# Reworking a nanobody against a HAD family hydrolase, swap by swap

The target is a HAD family hydrolase from Betaproteobacteria, and the sequence used may be only one domain of it. The binder is a nanobody of 116 residues. Every structure and every verdict on binding below came from computation, and nothing has been tested at the bench.

Target sequence: MATVLKPIRAVVFDVYGTLAEIRDRRAPFKRLLRYAEEQGRKPQADDAALVMAQRGGLPEVAARLGVSLPEALYQLLEADLQAELSSIRLFDDVNGTLATLRDRGLKLALCSNLAEPYAAPIVAQLDRPLDCYAWSFNVGAIKPDPRIYAYVVQQLGCAAEEALFVGDSVEADFAGPTRIGMQARLIERGKPQALQVMTEGLTG

Starting nanobody: EVQLVESGGGLVQAGGSLRLFCAASGFTVSDYYMAWLRQAPGKRREWVALITTDGETVYADSVKDRFTISRDNAKNTVSLQMNSLKPEDTAIYFCARMSRGRFGLWGQGTQVTVSS

In silico complex, binder last:
């Protein structure tokens, strides 16, 4: 039987690069990984998951990497982390678009690869809670691992074919979702593309 | 005038290879995400390969490691090298440009038929 598109009942958004930006990029976790390499640790293929598929901030990640942070370096990295967190801003069109979609009866979720400290500043800037937050550090999987997409559609109570994924990464936000049957749209925030354009035609 | 024209389709035996070409006019292919999609008889059109402005590529699982999308900026073309072809690859293949987060401009398509 040919594949039949179902009406969209839910929208799942990537966060950084789609809904929000870090305006003062310091990359403290990347610097921590670099420090670990300088101490003799060989980079691993799953280092992204080590940082983002488990809870914790800089001390917890350092412990998983098997490194001791000198106090001066820890204070520097923590200051960099706090500077980044303070600089997180939603794009201007986010809350308005979410409100419109909610008024149409669509379920709304976030699905993001992130270290745990980066979640709270996003939630704090939303006008209203969403239906689901698929945080990689909570789910235990990072995009494009199918487990994170399966988690979000399960929490939303819909079929994968009824969910639209909107994000900026071709592997994580387009190929990954489409492999499990979701629809997907790619946003490029470096071009004049409004978030509303990505959600045109959705009626709930 | 903005246009995409596919070519290179035909009849090929299973296990064979084929190279499709997409010529673009009216815009520069390297400024857009470009893709190949296909439509088999009785099925919806589905994407098979995508190339970004930075040259990153992604593939549908059904064609991964057998198909290669590439871009020739000097000729303003996108191509699809198809190896180890299977009868289930039989479809009309379309070149597409991504606009507004979705595939918005298509060519007429080129038929690929893979005989067993």
């Amino acid at each position: 039987m040919a594949t039949v598109l179902k009406p969209i009942r839910a929208v799942v958004f990537d966060v950084y690069g789609t809904l929000a930006e870090i305006r003062d990029r310091r990359a403290p976790f990347k610097r921590l990984l670099r420090y670990a390499e300088e101490q003799g640790r060989k980079p691993q293929a799953d280092d992204a998951a080590l940082v983002m598929a488990q809870r914790g901030g800089l001390p917890e990640v350092a412990a998983r990497l098997g490194v001791s942070l000198p106090e001066a370096l820890y204070q520097l990295l923590e200051a960099d982390l706090q500077a980044e967190l303070s600089s997180i801003r939603l794009f201007d069109d986010v809350n308005g678009t979410l409100a419109t979609l909610r008024d149409r009866g669509l379920k709304l979720a976030l699905c993001s690869n992130l270290a745990e400290p980066y979640a709270a500043p996003i939630v704090a800037q939303l006008d209203r809670p969403l239906d689901c937050y698929a945080w990689s550090f909570n789910v235990g999987a990072i995009k494009p691992d199918p487990r994170i997409y399966a988690y979000v559609v399960q929490q939303l109570g819909c079929a994968a074919e009824e969910a639209l994924f909107v994000g900026d990464s071709v592997e994580a936000d387009f190929a990954g979702p489409t492999r499990i049957g979701m629809q997907a749209r790619l946003i490029e925030r470096g071009k004049p593309q409004a978030l509303q354009v990505m959600t045109e035609g959705l009626t709930g | 005038e903005v246009q995409l024209v596919e070519s290179g389709g035909g009849l090929v035996q299973a296990g064979g290879s084929l190279r499709l070409f997409c010529a673009a006019s009216g815009f520069t292919v390297s400024d857009y995400y470009m893709a190949w999609l296909r439509q088999a008889p009785g099925k919806r059109r589905e994407w098979v390969a995508l190339i970004t402005t930075d040259g990153e590529t992604v593939y549908a699982d059904s064609v991964k490691d057998r198909f290669t999308i590439s871009r020739d900026n000097a000729k303003n073309t996108v191509s699809l090298q198809m190896n180890s072809l299977k009868p289930e690859d039989t479809a009309i293949y379309f070149c597409a440009r991504m606009s507004r987060g979705r595939f918005g401009l298509w060519g007429q398509g080129t038929q690929v038929t893979v005989s067993s």

The starting design was modelled against a greasy patch on the target, V170, F174 and L186, ringed by charged residues. From the binder, Y33 covered V170, L186 and E188, while L50, T52, E56 and V58 crowded around V170. W47 lay against F174 and A175, and F103 also met F174. D61 formed a salt bridge with the target's R179. In CDR3, M98 touched L186, R100 paired with E200 while resting on V197, G101 shared a backbone-to-backbone hydrogen bond with L186, and R102 reached the backbone of V197 despite sitting near the like-charged R185. Each design below was compared with the incumbent, the best design up to that point.

## R100K, R102L, G104R

This design changed three CDR3 residues and was predicted to bind far more weakly, so the starting design stayed the incumbent. R100 had held E200 and V197, R102 had lain along R185 and bonded to V197's backbone, and G104 had no lasting contact. The model could not place the new complex reliably, so no new contacts can be read. Leucine cannot hydrogen-bond through its side chain, which may have hurt at 102, but the three swaps cannot be separated.

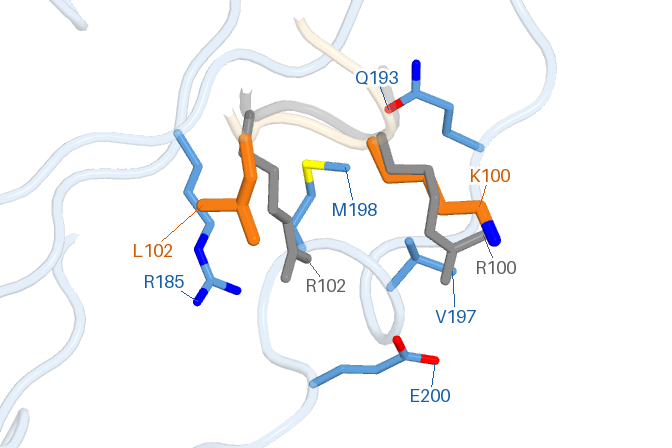
R100K and R102L, with target residues R185, Q193, V197, M198 and E200; the old side chain is gray, the new one orange and the target blue. Each close-up shows one of several predicted models, with close polar atoms joined by dashes; some don't hold up in repeat predictions, and the text doesn't count them.

## V58P, R100F

Here one swap was in CDR2 and one in CDR3. The design scored far below the incumbent, which was kept. V58 had sat against V170, and R100 had paired with E200. Phenylalanine has no charge to offer E200, a plausible part of the loss, though proline at 58 could equally be to blame. Again the predicted complex was too uncertain to show what replaced the old contacts.

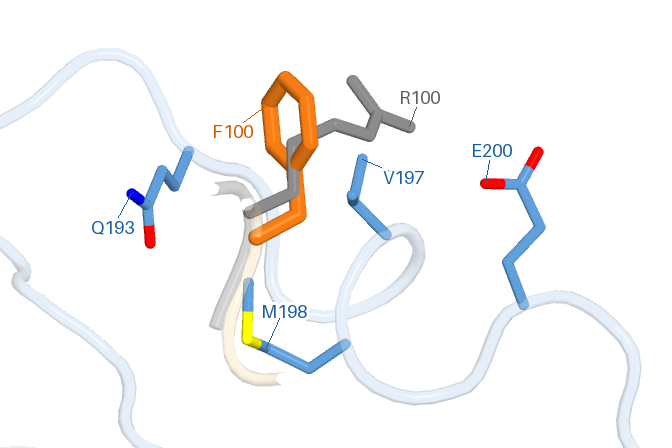
R100F, with target residues Q193, V197, M198 and E200.

## R100N, R102G

With both CDR3 arginines replaced, predicted binding was greatly reduced and the incumbent held. Asparagine is shorter than arginine and uncharged, and glycine has no side chain at all, so the salt bridge to E200 and the reach to V197's backbone probably had no substitute. That is an inference, since the model settled on no trustworthy arrangement.

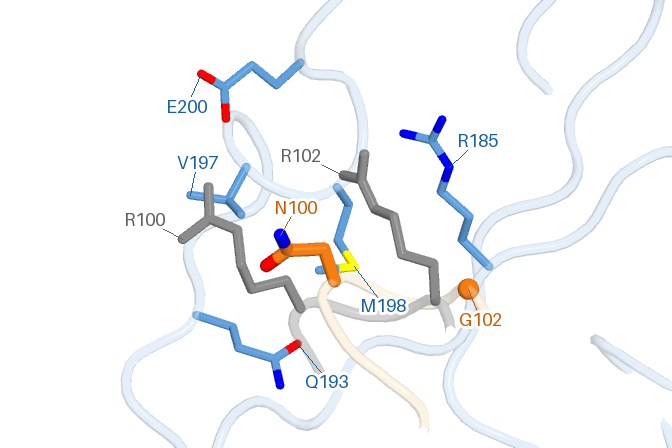
R100N and R102G, with target residues R185, Q193, V197, M198 and E200.

## D31A, Y33F, Y59N

The modelled interaction got weaker, though not drastically, and the incumbent stayed. F33 kept L186 but lost V170 and E188; lacking tyrosine's hydroxyl, it may suit this partly polar spot less well. At 31, the hydrogen bond from the binder's backbone to K191 disappeared. N59 only grazed R179, just as Y59 had. Elsewhere M98 gained F174, while R44 lost T3 and T52 lost V170. The blame cannot be divided among the three swaps.

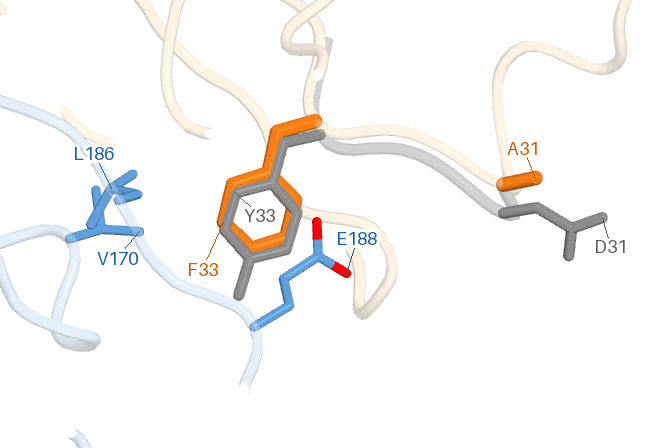
Y33F and D31A, with target residues V170, L186 and E188.

## D31E, Y59K, F103I

This design was expected to be a much weaker binder, and it was set aside. D31 had bonded to K191 through its backbone, Y59 had lightly touched R179, and F103 had rested on F174. Isoleucine is greasy but not aromatic, and lysine brings a positive charge near R179; either could have hurt. With no dependable placement of the complex, the contacts don't settle it.

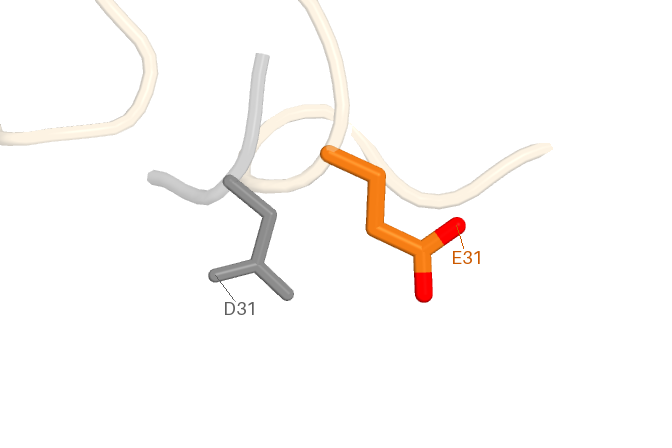
D31E, with no target residue close enough to be drawn.

## T52S, T57M

Two CDR2 swaps made this design, and it was predicted to bind more tightly, so it became the incumbent. The contacts explain little. S52 made only a light touch on V170 where T52 had rested firmly, and position 57 had no lasting contact before or after. The one visible gain was at Y59, whose backbone now hydrogen-bonded to R179. S52 and M57 were carried forward together, with no way to say which helped.

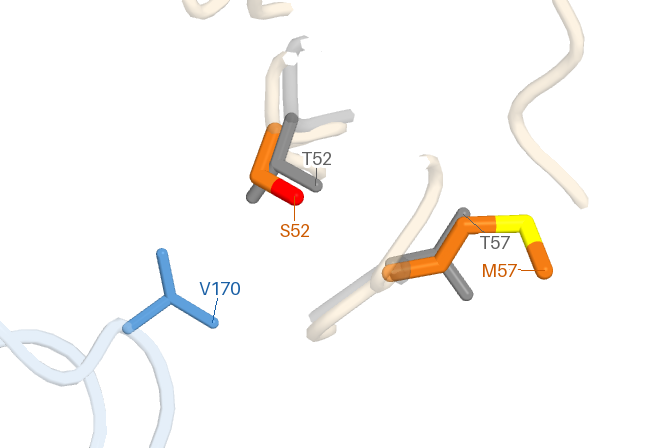
T52S and T57M, with target residue V170.

## D31Q, L50A, M98F

Predicted binding fell sharply, and the incumbent was unchanged. L50 had covered V170 and F174, and M98 had met L186. Alanine is much smaller than leucine and probably left part of that greasy surface uncovered, while phenylalanine at 98 is bulkier than methionine. The model gave no reliable position for the altered binder, so the share of each swap is unknown.

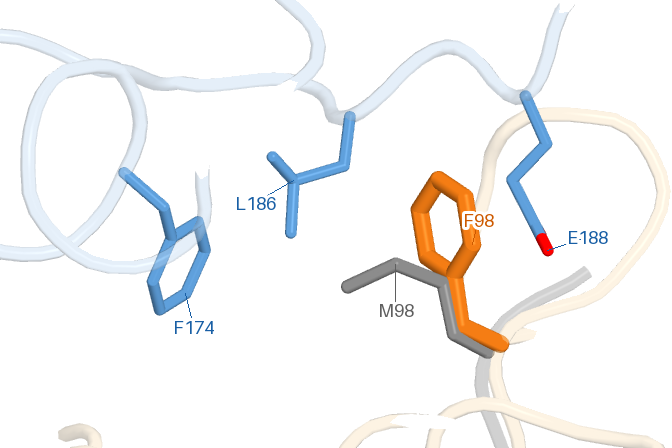
M98F laid onto the earlier design's pose, with target residues F174, L186 and E188.

## Y33W, V58H

This design scored far below the incumbent and went no further. Y33 had touched V170, L186 and E188, and V58 had rested on V170, E171 and A175. Tryptophan is larger than tyrosine, and histidine is larger and more polar than valine, so crowding is a reasonable guess. No credible set of contacts emerged to test it.

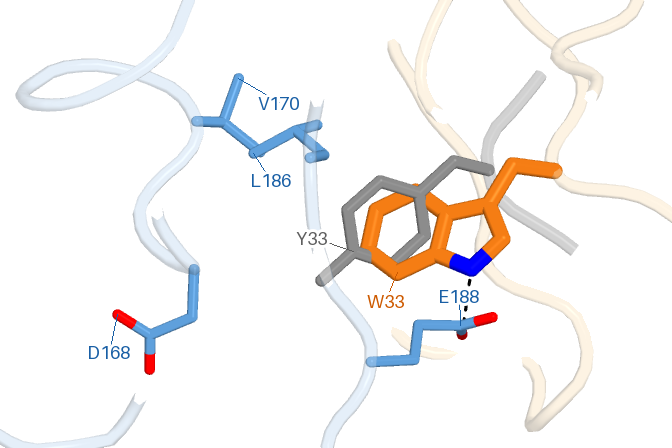
Y33W, with target residues D168, V170, L186 and E188.

## Y59I, G101A

The modelled interaction became much weaker, leaving the incumbent in place. Both residues had been bonding through their backbones, Y59 to R179 and G101 to the backbone of L186. Alanine adds only a methyl group, but even that may be too much where the loop runs close to the target. The placement was too unsure to confirm this, and Y59I may have contributed.

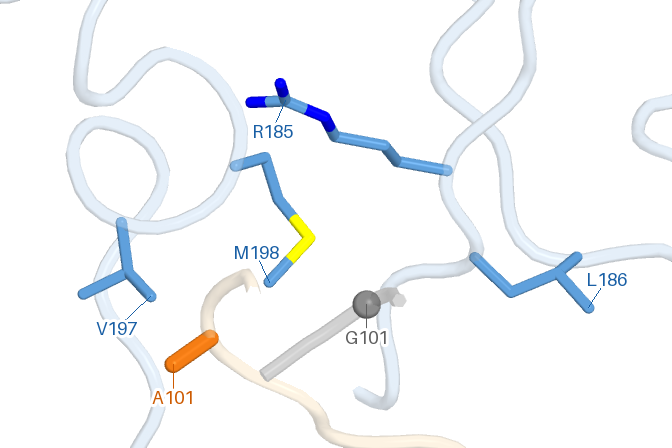
G101A laid onto the earlier design's pose, with target residues R185, L186, V197 and M198.

## Y59F, R102E

This design was expected to be a far weaker binder, and it was dropped. Its pose could be read. F59 kept the backbone hydrogen bond to R179, so that contact does not account for the drop. E102 merely brushed R185, and the bond to V197's backbone was gone. An opposite charge near R185 evidently did not compensate, perhaps because glutamate is shorter than arginine. G101 also lost its bond to L186, and R44 lost L5.

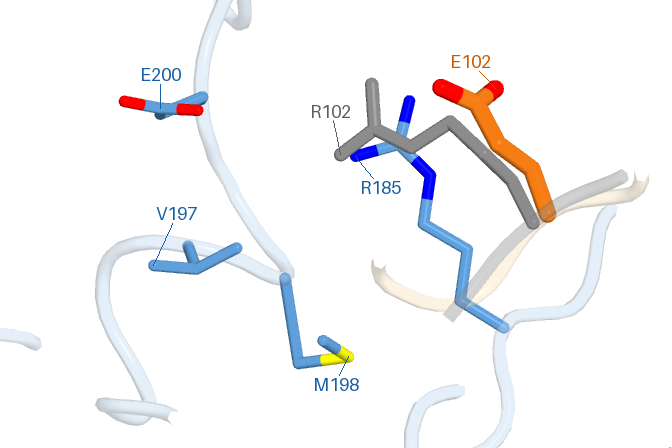
R102E, with target residues R185, V197, M198 and E200.

## Y33R, G101A

Predicted binding dropped heavily, and the incumbent stood. Arginine replaced the aromatic ring that had covered V170 and L186, and alanine replaced the glycine bonded to L186. Arginine's charge is a poor match for those two greasy residues, though G101A was present too. The complex could not be modelled with any certainty.

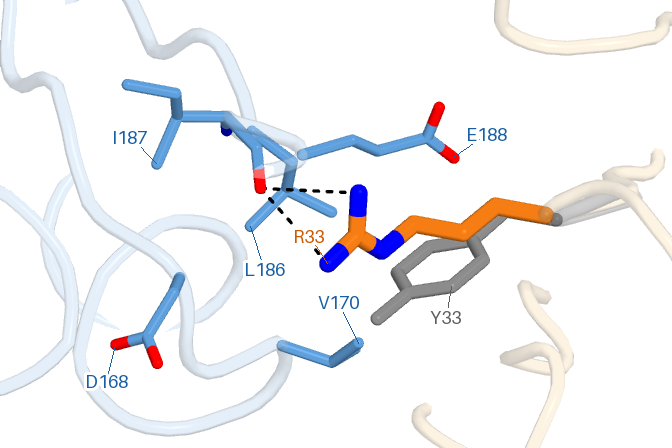
Y33R, with target residues D168, V170, L186, I187 and E188.

## V58A, M98L, R100Y

This design was predicted to bind more tightly and became the new incumbent. A58 kept V170 and E171 but gave up A175. L98 stayed on L186. Y100 traded the salt bridge with E200 for contact with Q193, keeping V197. Nearby, Y32 now met K191, and Y33 gained a side-chain bond to the backbone of D168 and a backbone bond to E188. There were losses as well: R44 from L5, G101's bond to L186 and R102's bond to V197. The improved contacts around Y33 may explain the gain, but no single swap can claim it.

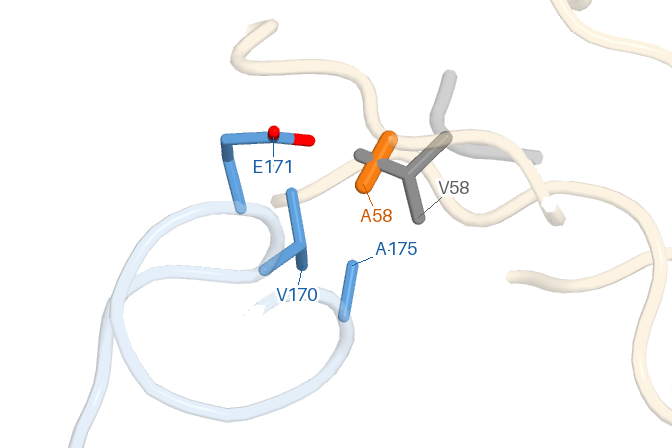
V58A, with target residues V170, E171 and A175.

## Y33R, Y59D

The design scored below the incumbent, by a clear but not large margin, and was not kept. R33 bonded to the backbones of D168 and I187 and still touched L186, but it lost V170 and E188. Losing the aromatic ring probably cost more than the extra hydrogen bond returned. D59 kept its backbone bond to R179. R44 gained a bond to T3's backbone and Y100 a backbone bond to E188, while D31 and Y32 both lost K191 and Y100 lost Q193.

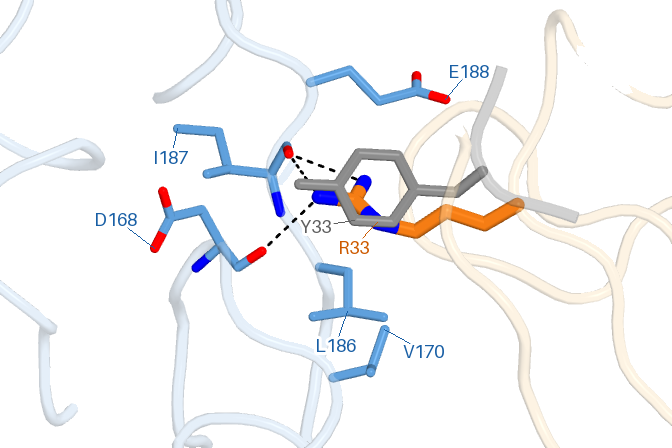
Y33R, with target residues D168, V170, L186, I187 and E188.

## Y100L, G101N

Predicted binding was much reduced, and the incumbent remained. L100 only skimmed V197 and lost Q193, consistent with leucine being smaller than tyrosine and not aromatic. N101 settled on M198, where G101 had made light touches on several residues. F103 also came away from F174, so the damage reached beyond the two swapped positions.

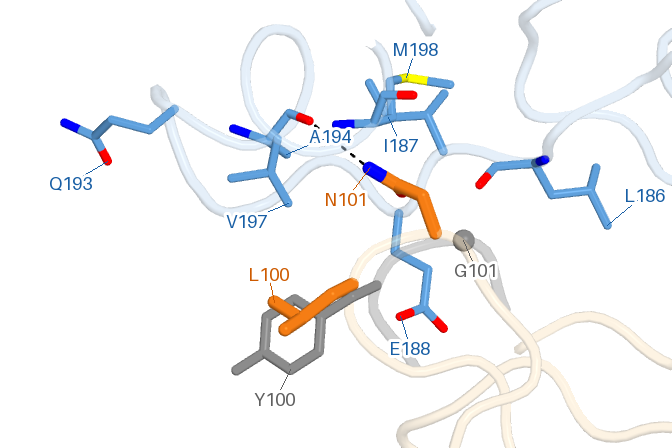
G101N and Y100L, with target residues L186, I187, E188, Q193, A194, V197 and M198.

## Y33F, L50T, Y59L

This was expected to be a far weaker binder, and it was not carried on. F33 still covered V170, L186 and E188 but lost both hydrogen bonds, to D168 and E188. T50 held V170 but let go of F174 and L186, as a smaller, more polar side chain might. L59 kept the backbone bond to R179. New contacts from R44 to T3, and from G101 and F103 to L186, did not make up the difference.

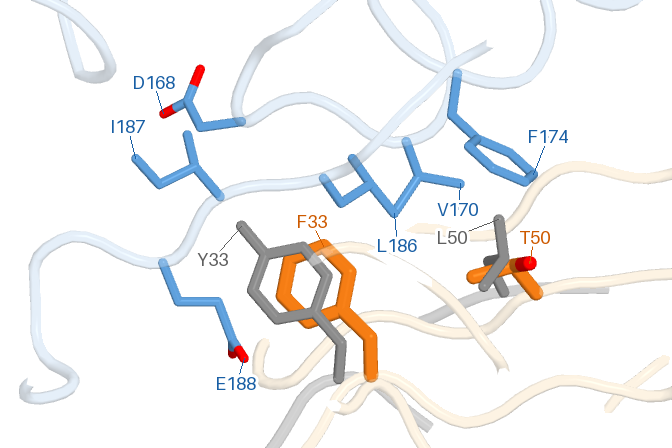
Y33F and L50T, with target residues D168, V170, F174, L186, I187 and E188.

## D31R, Y100R

The modelled interaction got stronger, and this design became the incumbent. Arginine returned to position 100, restoring the salt bridge with E200 and keeping V197 but losing Q193. R31 lost the backbone bond to K191 and only lightly touched E188 and K191. G101 regained its bond to L186, and F103 reached L186 too. Against that, Y33 lost its bond to E188, L50 lost L186 and D61 no longer rested on R179. Opposite charges meeting at E200 offer a sensible explanation, though D31R came along with it.

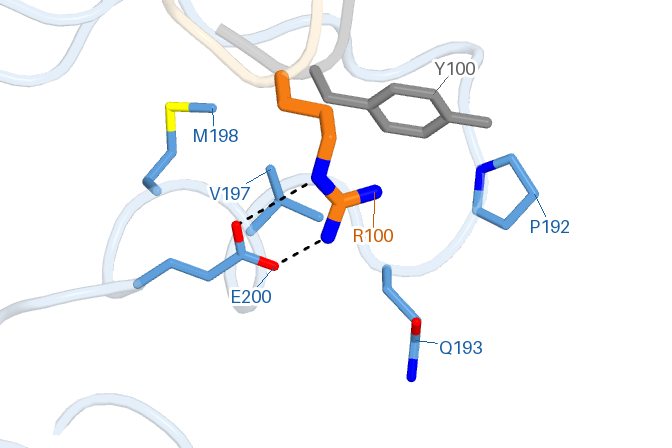
Y100R, with target residues P192, Q193, V197, M198 and E200.

## L50H, E56G

This design was predicted to bind far more weakly, so the incumbent stayed. L50 had covered V170 and F174. E56 had bonded to S169 and, through its side chain, to the backbones of V170 and E171. Glycine has no side chain to make those bonds, and histidine is more polar than leucine. Either loss could matter, and the model found no firm placement to decide between them.

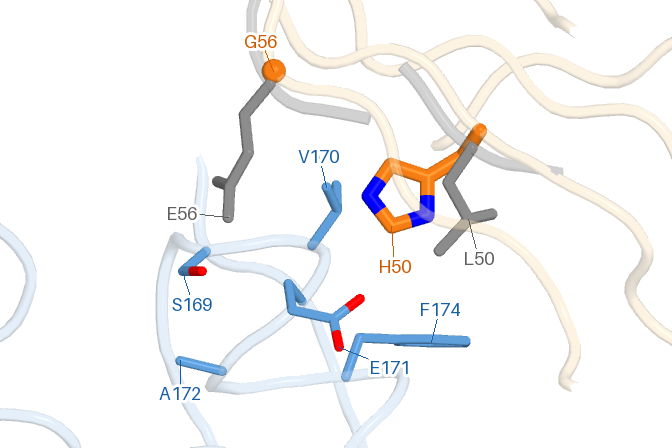
E56G and L50H laid onto the earlier design's pose, with target residues S169, V170, E171, A172 and F174.

## Where the design ended up

The overall best was the design that introduced D31R and Y100R, which also carried T52S, T57M, V58A and M98L. It was predicted to bind far more tightly than the starting design, with a confidently modelled interface.

Final nanobody: EVQLVESGGGLVQAGGSLRLFCAASGFTVSRYYMAWLRQAPGKRREWVALISTDGEMAYADSVKDRFTISRDNAKNTVSLQMNSLKPEDTAIYFCARLSRGRFGLWGQGTQVTVSS

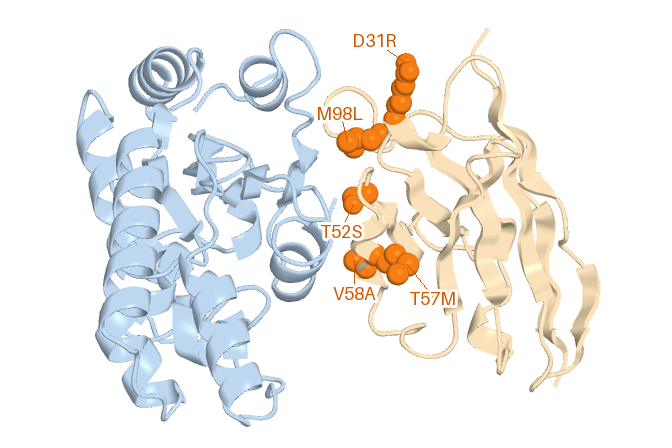
The whole final complex, with the target pale blue, the binder pale orange and the side chains that differ from the start as orange spheres.

## What this target wants from a binder

The predictions favor a greasy, partly aromatic centre over V170, F174 and L186. Position 33 is best left as tyrosine: phenylalanine, tryptophan and arginine all appeared in weaker designs, though always alongside other swaps. Position 50 favors leucine, since alanine, threonine and histidine all came with large losses. W47 and F103 support the same patch; W47 was never varied, and F103 only once.

Around that centre, small differences in size seem to matter. Alanine at 58 and leucine at 98 arrived in an improved design, whereas proline or histidine at 58 and phenylalanine at 98 appeared in much weaker ones. G101 looks worth keeping, as alanine and asparagine there both accompanied large drops.

At the charged rim, arginine at 100 suits E200, while lysine, asparagine, phenylalanine and leucine fared badly in their combinations. Tyrosine was tolerated in one improved design, so the salt bridge is not the only workable answer. R102 is best kept despite its like-charged neighbour R185, because leucine, glycine and glutamate all came with large losses. E56 deserves the same caution on the strength of one combined test, and D61, never varied, pairs sensibly with R179.

The evidence is thinner elsewhere. Arginine at 31 came with a gain and alanine, glutamate and glutamine with losses, but its contacts are slight. Every replacement of Y59 sat in a losing design, yet its bond to R179 runs through the backbone and survived several of them, so its side chain's role is unclear. The safest course is to preserve the central contacts and test the uncertain positions one swap at a time.